An arginine on a loop of the target sits amid side chains from both halves of an antibody Fv, with helices and further loops completing the site around it. The target is a conserved domain protein from Mycobacteriales.

Target sequence: MEPADDRLLTIPEAIQALRISRTHFFRLKRRGEIVGMRLGHRILIPAREITRLINENYHPPSSGG

Starting Fv: VH: QVQLVQSGAEVKKPGSSVKVSCKASGGTIRATRVSWVRQAPGQGLEWMGWIIALLDKTNYAQKFQGRVIITADESSNTAYMELNSLKSEDTAVYYCAKEPSIDEEGDDDTNINALAIWGQGTMVTVSS VL: DIVLTQTPLSLPVSLGDQASISCRSSQSVVNLDGDSALHWYLQKPGQSPKLLIYKASNRYSGVPDRFSGSGSGTDFTLKISRVEAEDLGVYFCSQDLLPGPITFGAGTKLELK

Predicted starting complex, target first:
């Protein structure tokens, strides 16, 4: 297993990689479509989650949610 | 200020390979897409692919699939583009370009997503 | 691939003229946030391209307000209200809608009459 697959992204890094707004990102997270890890007071996103979403060609929502 | 500095011009024979480097300073290449775009003499711009270094994730234009390899080294803050099986039609200026980071403005709901930062270009000449 | 058609390919002007450049996309470039993933670049002779307008209508930092972008979906326009000498060069539109690929228009050369 390569270290890249086990890496954790900050929320700004995840947003940048997905090319979505911060508002849209948190909507997806609330719906459980993006799963994060709590480390103390910080929420970090596994790189594997972001790669999966990019590979799935994230589909546009009709309302931006 | 983020700058991208590319390796120098190269003259290559058909059938060989070239590897162009793109070193960032004043910011990291970590989470942003770094794209490679080429321009043949007198022609327009042609996207070749991008990499997201943090994810080790690449996306290649179909025309270059199988001939291009884009990599990044976070420790040296450098992206690379290698083009194999060179032909005379590959004579061009090769640019790296990247999106700006959003980490400094974390509360901004705007993501530019466009190629705001460009390297100076690397002329690659393929001739017999 | 999404094809971007720019018109005109050559635009001769006098300094002080208004200029208008069109970019038509073969399909919608509206992204997941509802923005048009359509950008405008200027390339001067011997230089790298420079970003002017992102997401159809947003001026990038340092770009003079005589540049404006408009349109959505498939039809886009870049306008220069009063052409100055430093505005001469080739203008490209580009789209970067996921999943890709990124594509460019053929370019519009803005040049003196």
């Amino acid at each position: 297993m390569e270290p890249a697959d086990d890496r954790l992204l900050t929320i700004p890094e995840a947003i940048q990689a997905l090319r979505i707004s911060r508002t849209h990102f948190f909507r997806l997270k609330r719906r459980g479509e993006i799963v994060g890890m709590r480390l103390g007071h910080r929420i970090l996103i596994p790189a594997r989650e972001i790669t999966r979403l990019i590979n799935e060609n994230y589909h546009p929502p009709s309302s931006g949610g | 200020q983020v700058q991208l500095v590319q390796s120098g011009a190269e003259v290559k024979k058909p059938g060989s390979s070239v590897k162009v480097s793109c070193k960032a300073s004043g910011g990291t290449i970590r989470a942003t897409r770094v794209s490679w775009v080429r321009q043949a003499p007198g022609q327009g711009l042609e996207w070749m692919g991008w990499i997201i270094a943090l994810l080790d994730k690449t996306n290649y234009a179909q025309k270059f699939q199988g001939r291009v390899i884009i990599t990044a080294d976070e420790s040296s803050n450098t992206a690379y583009m290698e083009l194999n099986s060179l032909k005379s039609e590959d004579t061009a200026v090769y640019y790296c370009a990247k999106e700006p980071s959003i980490d400094e403005e974390g509360d901004d709901d705007t993501n530019i997503n466009a190629l705001a930062i460009w390297g100076q270009g690397t002329m690659v000449t393929v001739s017999s | 691939d999404i094809v971007l058609t720019q018109t005109p390919l050559s635009l001769p002007v006098s300094l002080g003229d208004q200029a208008s450049i069109s970019c038509r996309s073969s399909q919608s470039v509206v992204n997941l946030d509802g923005d048009s993933a359509l950008h405008w670049y200027l390339q001067k002779p011997g230089q790298s391209p420079k970003l002017l307008i992102y997401k159809a209508s947003n001026r990038y930092s340092g770009v003079p307000d005589r540049f404006s972008g408009s349109g959505s979906g498939t039809d886009f326009t870049l306008k220069i209200s009063r052409v100055e000498a430093e505005d001469l060069g080739v203008y490209f539109c580009s789209q970067d809608l996921l999943p890709g690929p990124i594509t460019f228009g053929a370019g519009t050369k803005l040049e003196l009459k």

Every structure here is a prediction, and every effect on binding is computed from those structures, not measured. Binder residues are marked HC (heavy chain) or LC (light chain); unmarked residues, like that arginine, Arg19, are the target's. Numbering runs sequentially along each chain. Each variant is compared with the current lead, initially the starting Fv.

Q: HC Arg30 forms a salt bridge with Glu13, and HC Leu55 rests against Leu9, Ala47 and Ile50. What do HC Arg30Lys and HC Leu55Gln do together?

A: The pair is predicted to impair binding severely. No reliable pose emerges. Lysine keeps the charge, so a polar glutamine in a hydrophobic patch is the likelier, though untested, culprit.

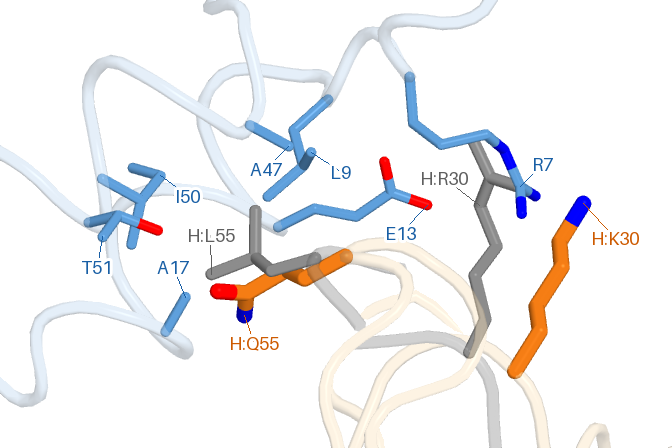
HC Leu55Gln and HC Arg30Lys near Leu9, Glu13 and Ile50, with old side chains gray, new ones orange and target residues blue. These views use one predicted model apiece and draw its polar contacts as dashes; a bond that most other predictions lack is treated as absent in the text.

Q: HC Ile52 grazes Ala17 and Ile54, while LC Asp96 pairs with Arg19. What about HC Ile52Trp with LC Asp96Pro?

A: Predicted binding is impaired, and the Fv's placement becomes uncertain. Tryptophan may be too bulky, and proline cannot form a salt bridge; either could be responsible.

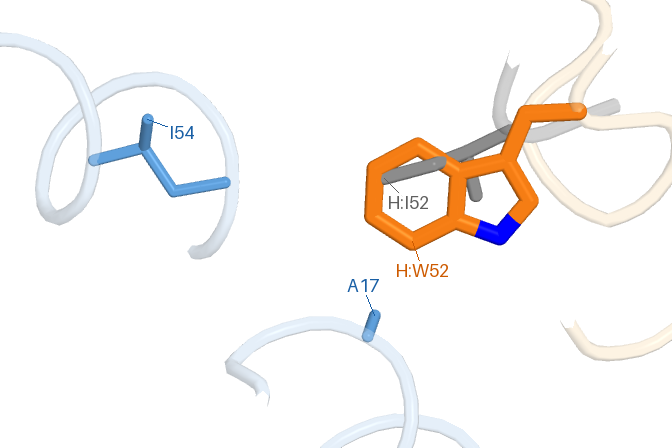
HC Ile52Trp beside Ala17 and Ile54.

Q: HC Leu54 lies against Arg7, Leu9 and Glu13. How does HC Leu54Phe fare?

A: This swap is predicted to impair binding. Phenylalanine reaches Ala47, and its backbone hydrogen-bonds to Arg7, but it leaves Glu13, and HC Leu55 loses Leu9. The ring probably disturbs its neighbour's packing.

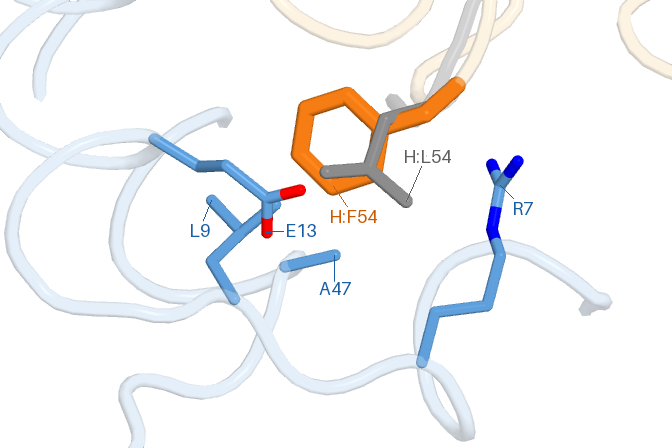
HC Leu54Phe among Arg7, Leu9, Glu13 and Ala47.

Q: LC Leu32 touches Ile20 and Tyr58. What if LC Leu32Ile joins HC Arg30Tyr, at the Glu13 salt bridge?

A: Together they impair predicted binding. Tyrosine only brushes Arg7 and Glu13, while isoleucine keeps Ile20 but trades Tyr58 for His24. Losing the charge pair, the aromatic contact or both could explain it.

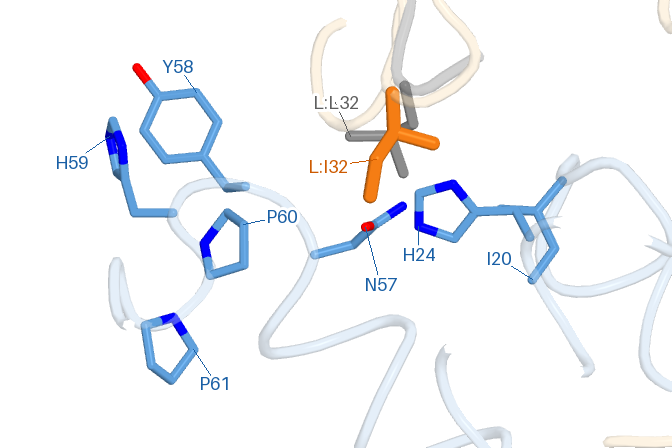
LC Leu32Ile near Ile20, His24 and Tyr58.

Q: HC Asn113 lies along Arg19, hydrogen-bonding to it through the backbone. What follows from HC Asn113Tyr plus HC Leu55Tyr, in the Leu9 patch?

A: Binding is predicted to be badly impaired. With no dependable pose, crowding by one or both rings is only a guess.

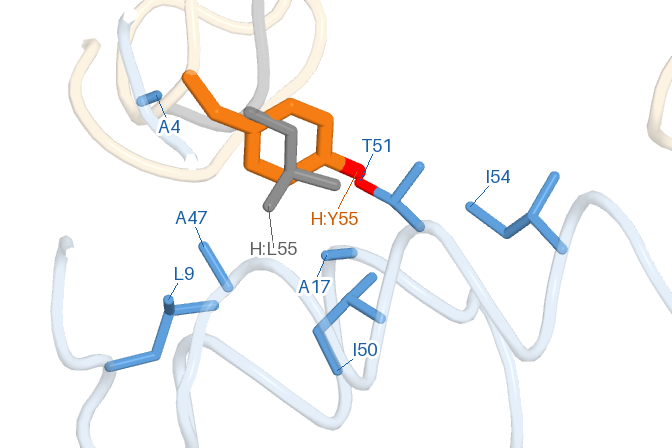
HC Leu55Tyr near Leu9, Ala47 and Ile50.

Q: HC Glu99 also forms a salt bridge with Arg19. What does HC Glu99Asp do?

A: Predicted binding is essentially unchanged, so the lead stays. The shorter acid keeps the bridge, although hydrogen bonds from HC Arg33 to Ala17 and LC Asp96 to Arg19 disappear. Charge seems to matter more than reach.

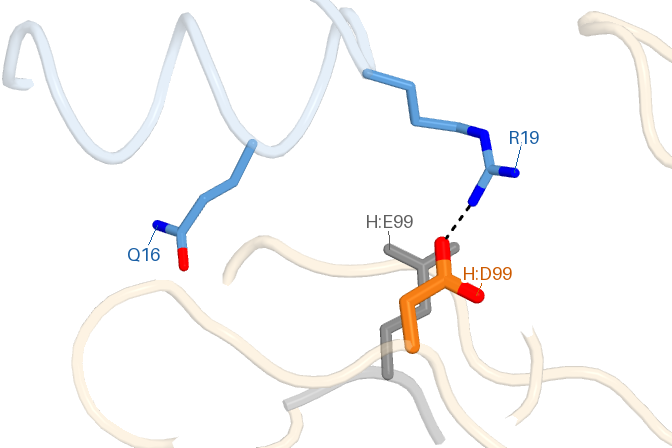
HC Glu99Asp beside Gln16 and Arg19.

Q: HC Thr32 rests on Gln16. What happens with HC Thr32Tyr?

A: The swap is predicted to impair binding. Tyrosine still touches Gln16, but HC Ile102 loses its backbone hydrogen bond to that residue, suggesting that the ring gets in the way.

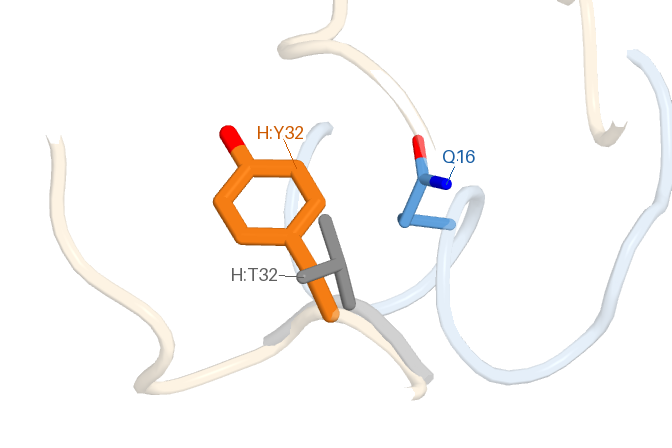
HC Thr32Tyr against Gln16.

Q: HC Ile52 sits at the edge of contact with Ala17 and Ile54. How does HC Ile52Met compare?

A: It makes little predicted difference and is not kept. Methionine settles against Gln16 and Ala17, and the LC gains contacts around Tyr58, but HC packing on Arg7 and Glu13 recedes. Gains and losses apparently cancel.

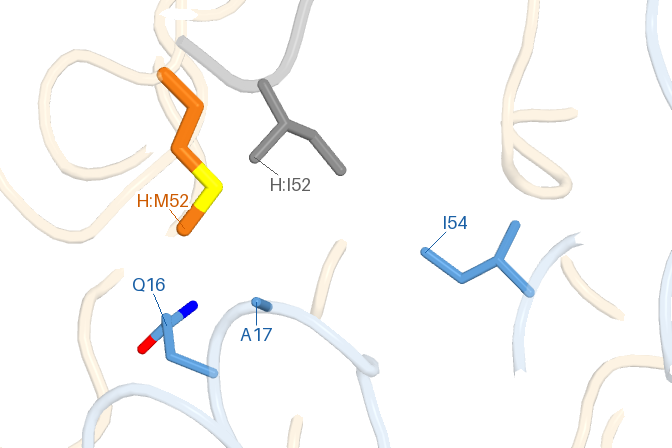
HC Ile52Met near Gln16, Ala17 and Ile54.

Q: HC Glu105 has no lasting target contact, and LC Pro99 touches Asn57. What comes of HC Glu105Arg with LC Pro99Asn?

A: The pair is predicted to improve binding and becomes the current lead. Asparagine lies against Ile54 and hydrogen-bonds to its backbone, which proline cannot do. That may be the gain, though the arginine, still without steady contact, could act indirectly.

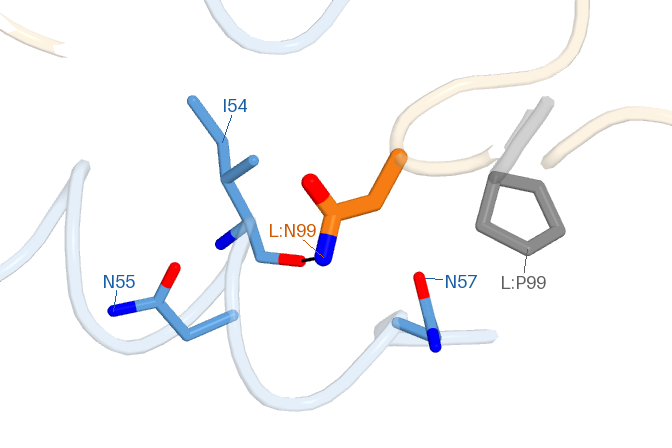
LC Pro99Asn near Ile54, Asn55 and Asn57.

Q: HC Leu55 now touches Leu9 and Ala47; HC Lys57 leans on Ile54 and hydrogen-bonds to Asn55. What about HC Leu55Arg with HC Lys57Gly?

A: A large impairment of binding is predicted, with no trustworthy pose. Arginine would bring charge into a hydrophobic patch, while glycine removes a contacting side chain.

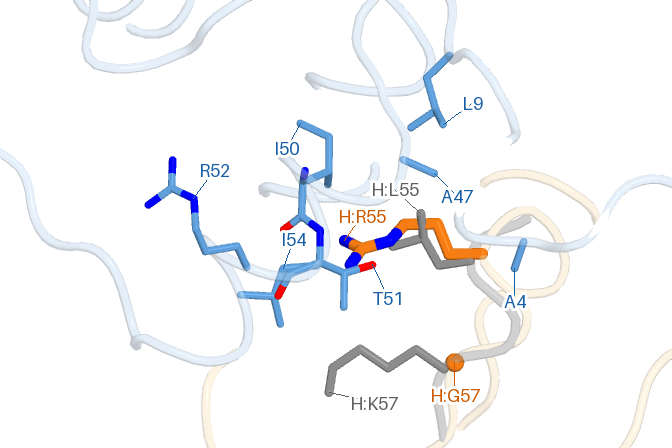
HC Leu55Arg and HC Lys57Gly near Leu9, Ala47 and Ile54, superimposed on the earlier design's pose.

Q: HC Leu54 sits against Arg7, Leu9 and Glu13, and HC Asp109 hydrogen-bonds to Thr23. How do HC Leu54Arg and HC Asp109Phe fare?

A: They are predicted to impair binding sharply, leaving the complex unsettled. Arginine might repel Arg7, and phenylalanine's side chain cannot replace the hydrogen bond.

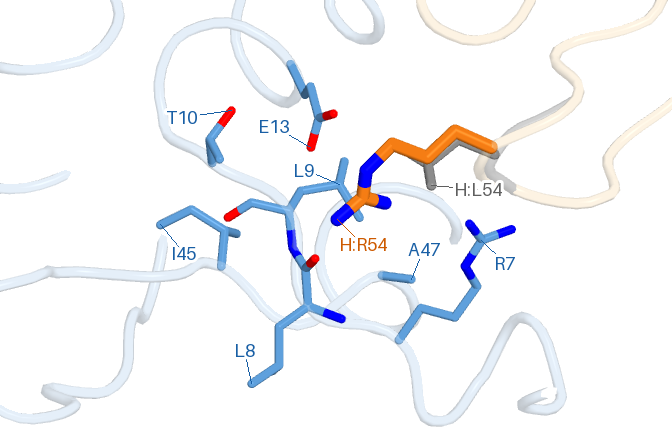
HC Leu54Arg near Arg7, Leu9 and Glu13, overlaid on the earlier design's pose.

Q: HC Glu99 now engages both Gln16 and Arg19, while HC Asp108 has no steady partner. What do HC Glu99Thr and HC Asp108Glu bring?

A: Predicted binding is impaired. The new glutamate reaches Arg22, but threonine scarcely meets Arg19. Since aspartate is tolerated at HC position 99, the missing charge is the likely cost.

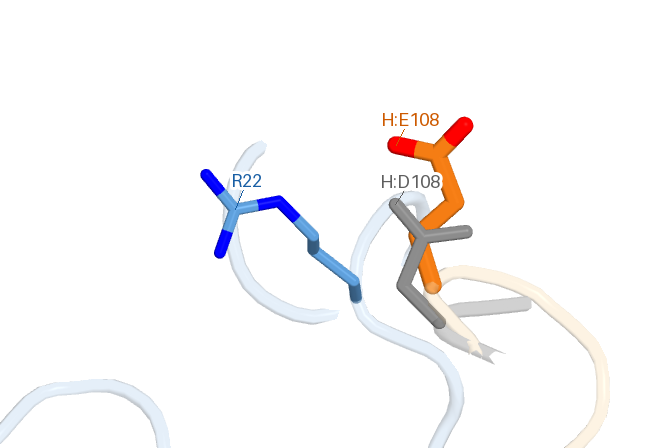
HC Asp108Glu beside Arg22.

Q: HC Lys57 contacts Ile54 and Asn55. What does HC Lys57Tyr do alone?

A: It is predicted to improve binding, and it joins the current lead. Tyrosine keeps a hydrogen bond to Asn55 and spreads over Thr51, Ile54 and Asn55. Its ring probably covers this helix face better than a slender lysine.

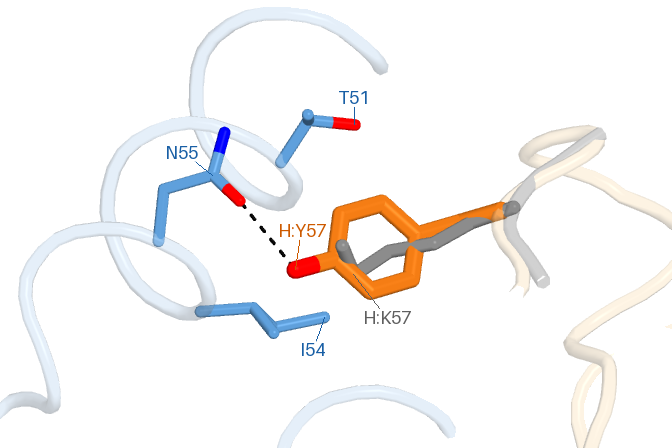
HC Lys57Tyr against Thr51, Ile54 and Asn55.

Q: HC Leu55 touches Leu9, Ala47 and Ile50. What about HC Leu55Phe?

A: Binding is predicted to be impaired. Phenylalanine adds Ala17 and Thr51, but HC Leu54 loses its packing on Arg7, and HC Tyr57 its packing on Asn55. The extra bulk seems to unseat its neighbours.

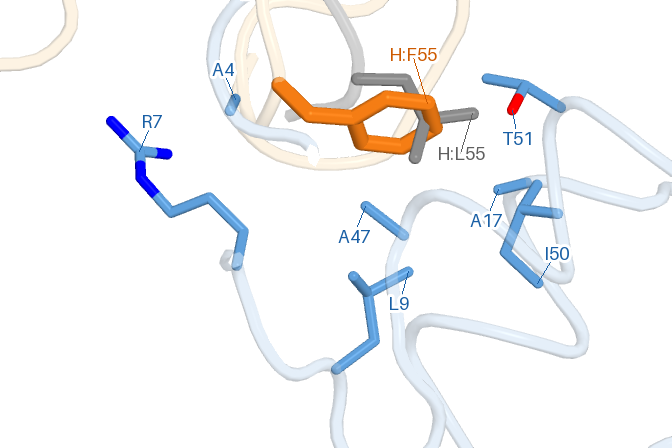
HC Leu55Phe among Leu9, Ala17, Ala47, Ile50 and Thr51.

Q: HC Thr32 rests on Gln16, and HC Arg33 lies against the like-charged Arg19. What follows from HC Thr32Asp with HC Arg33His?

A: These swaps are predicted to improve binding and are kept. Aspartate hydrogen-bonds to Gln16; histidine stays against Arg19 and hydrogen-bonds to the Ala17 backbone. HC Glu99 regains a bond to Gln16, though LC Asn99 leaves Ile54. Eased repulsion and new hydrogen bonds may both help, but neither swap is tested alone.

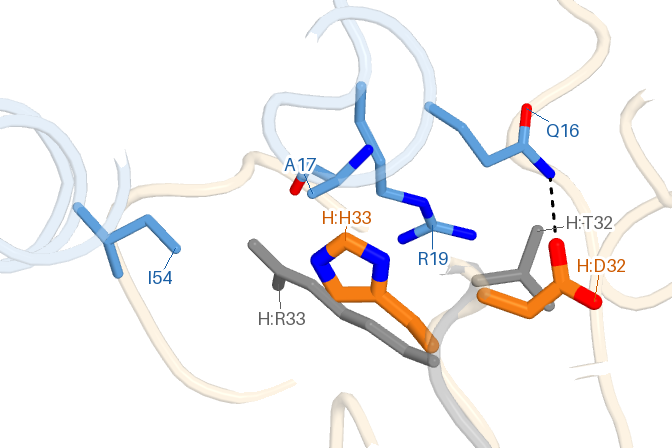
HC Thr32Asp and HC Arg33His near Gln16, Ala17 and Arg19.

This variant is the best overall, carrying HC Thr32Asp, HC Arg33His, HC Lys57Tyr, HC Glu105Arg and LC Pro99Asn. It is predicted to bind far better than the start, with moderate confidence in the interface.

Final Fv: VH: QVQLVQSGAEVKKPGSSVKVSCKASGGTIRADHVSWVRQAPGQGLEWMGWIIALLDYTNYAQKFQGRVIITADESSNTAYMELNSLKSEDTAVYYCAKEPSIDERGDDDTNINALAIWGQGTMVTVSS VL: DIVLTQTPLSLPVSLGDQASISCRSSQSVVNLDGDSALHWYLQKPGQSPKLLIYKASNRYSGVPDRFSGSGSGTDFTLKISRVEAEDLGVYFCSQDLLNGPITFGAGTKLELK

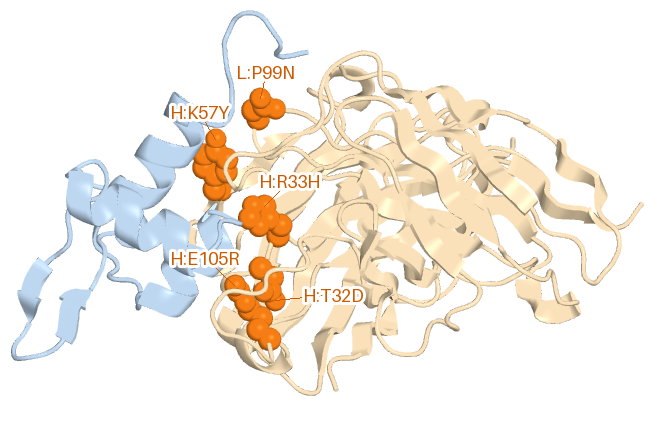
The final complex, with the target pale blue, the binder pale orange and changed side chains as orange spheres.

So what does this target want? Around Arg19, the predictions favor acids at HC 99 and LC 96, with histidine rather than arginine at HC 33. They favor a small polar partner for Gln16 at HC 32, leucines at HC 54 and HC 55 for the Leu9 patch, and tyrosine at HC 57 over Ile54. The best design also keeps HC Arg30 opposite Glu13, HC Asp109 at Thr23 and LC Asp33 at Ser21 and His24, with LC Asn99 now against Tyr58 and Pro60.

The predictions disfavor aromatic rings at HC 32, HC 54 and HC 55. Less certainly, because those swaps come in pairs, they warn against polar or charged side chains in the Leu9 patch and against removing salt bridges to Arg19 or Glu13.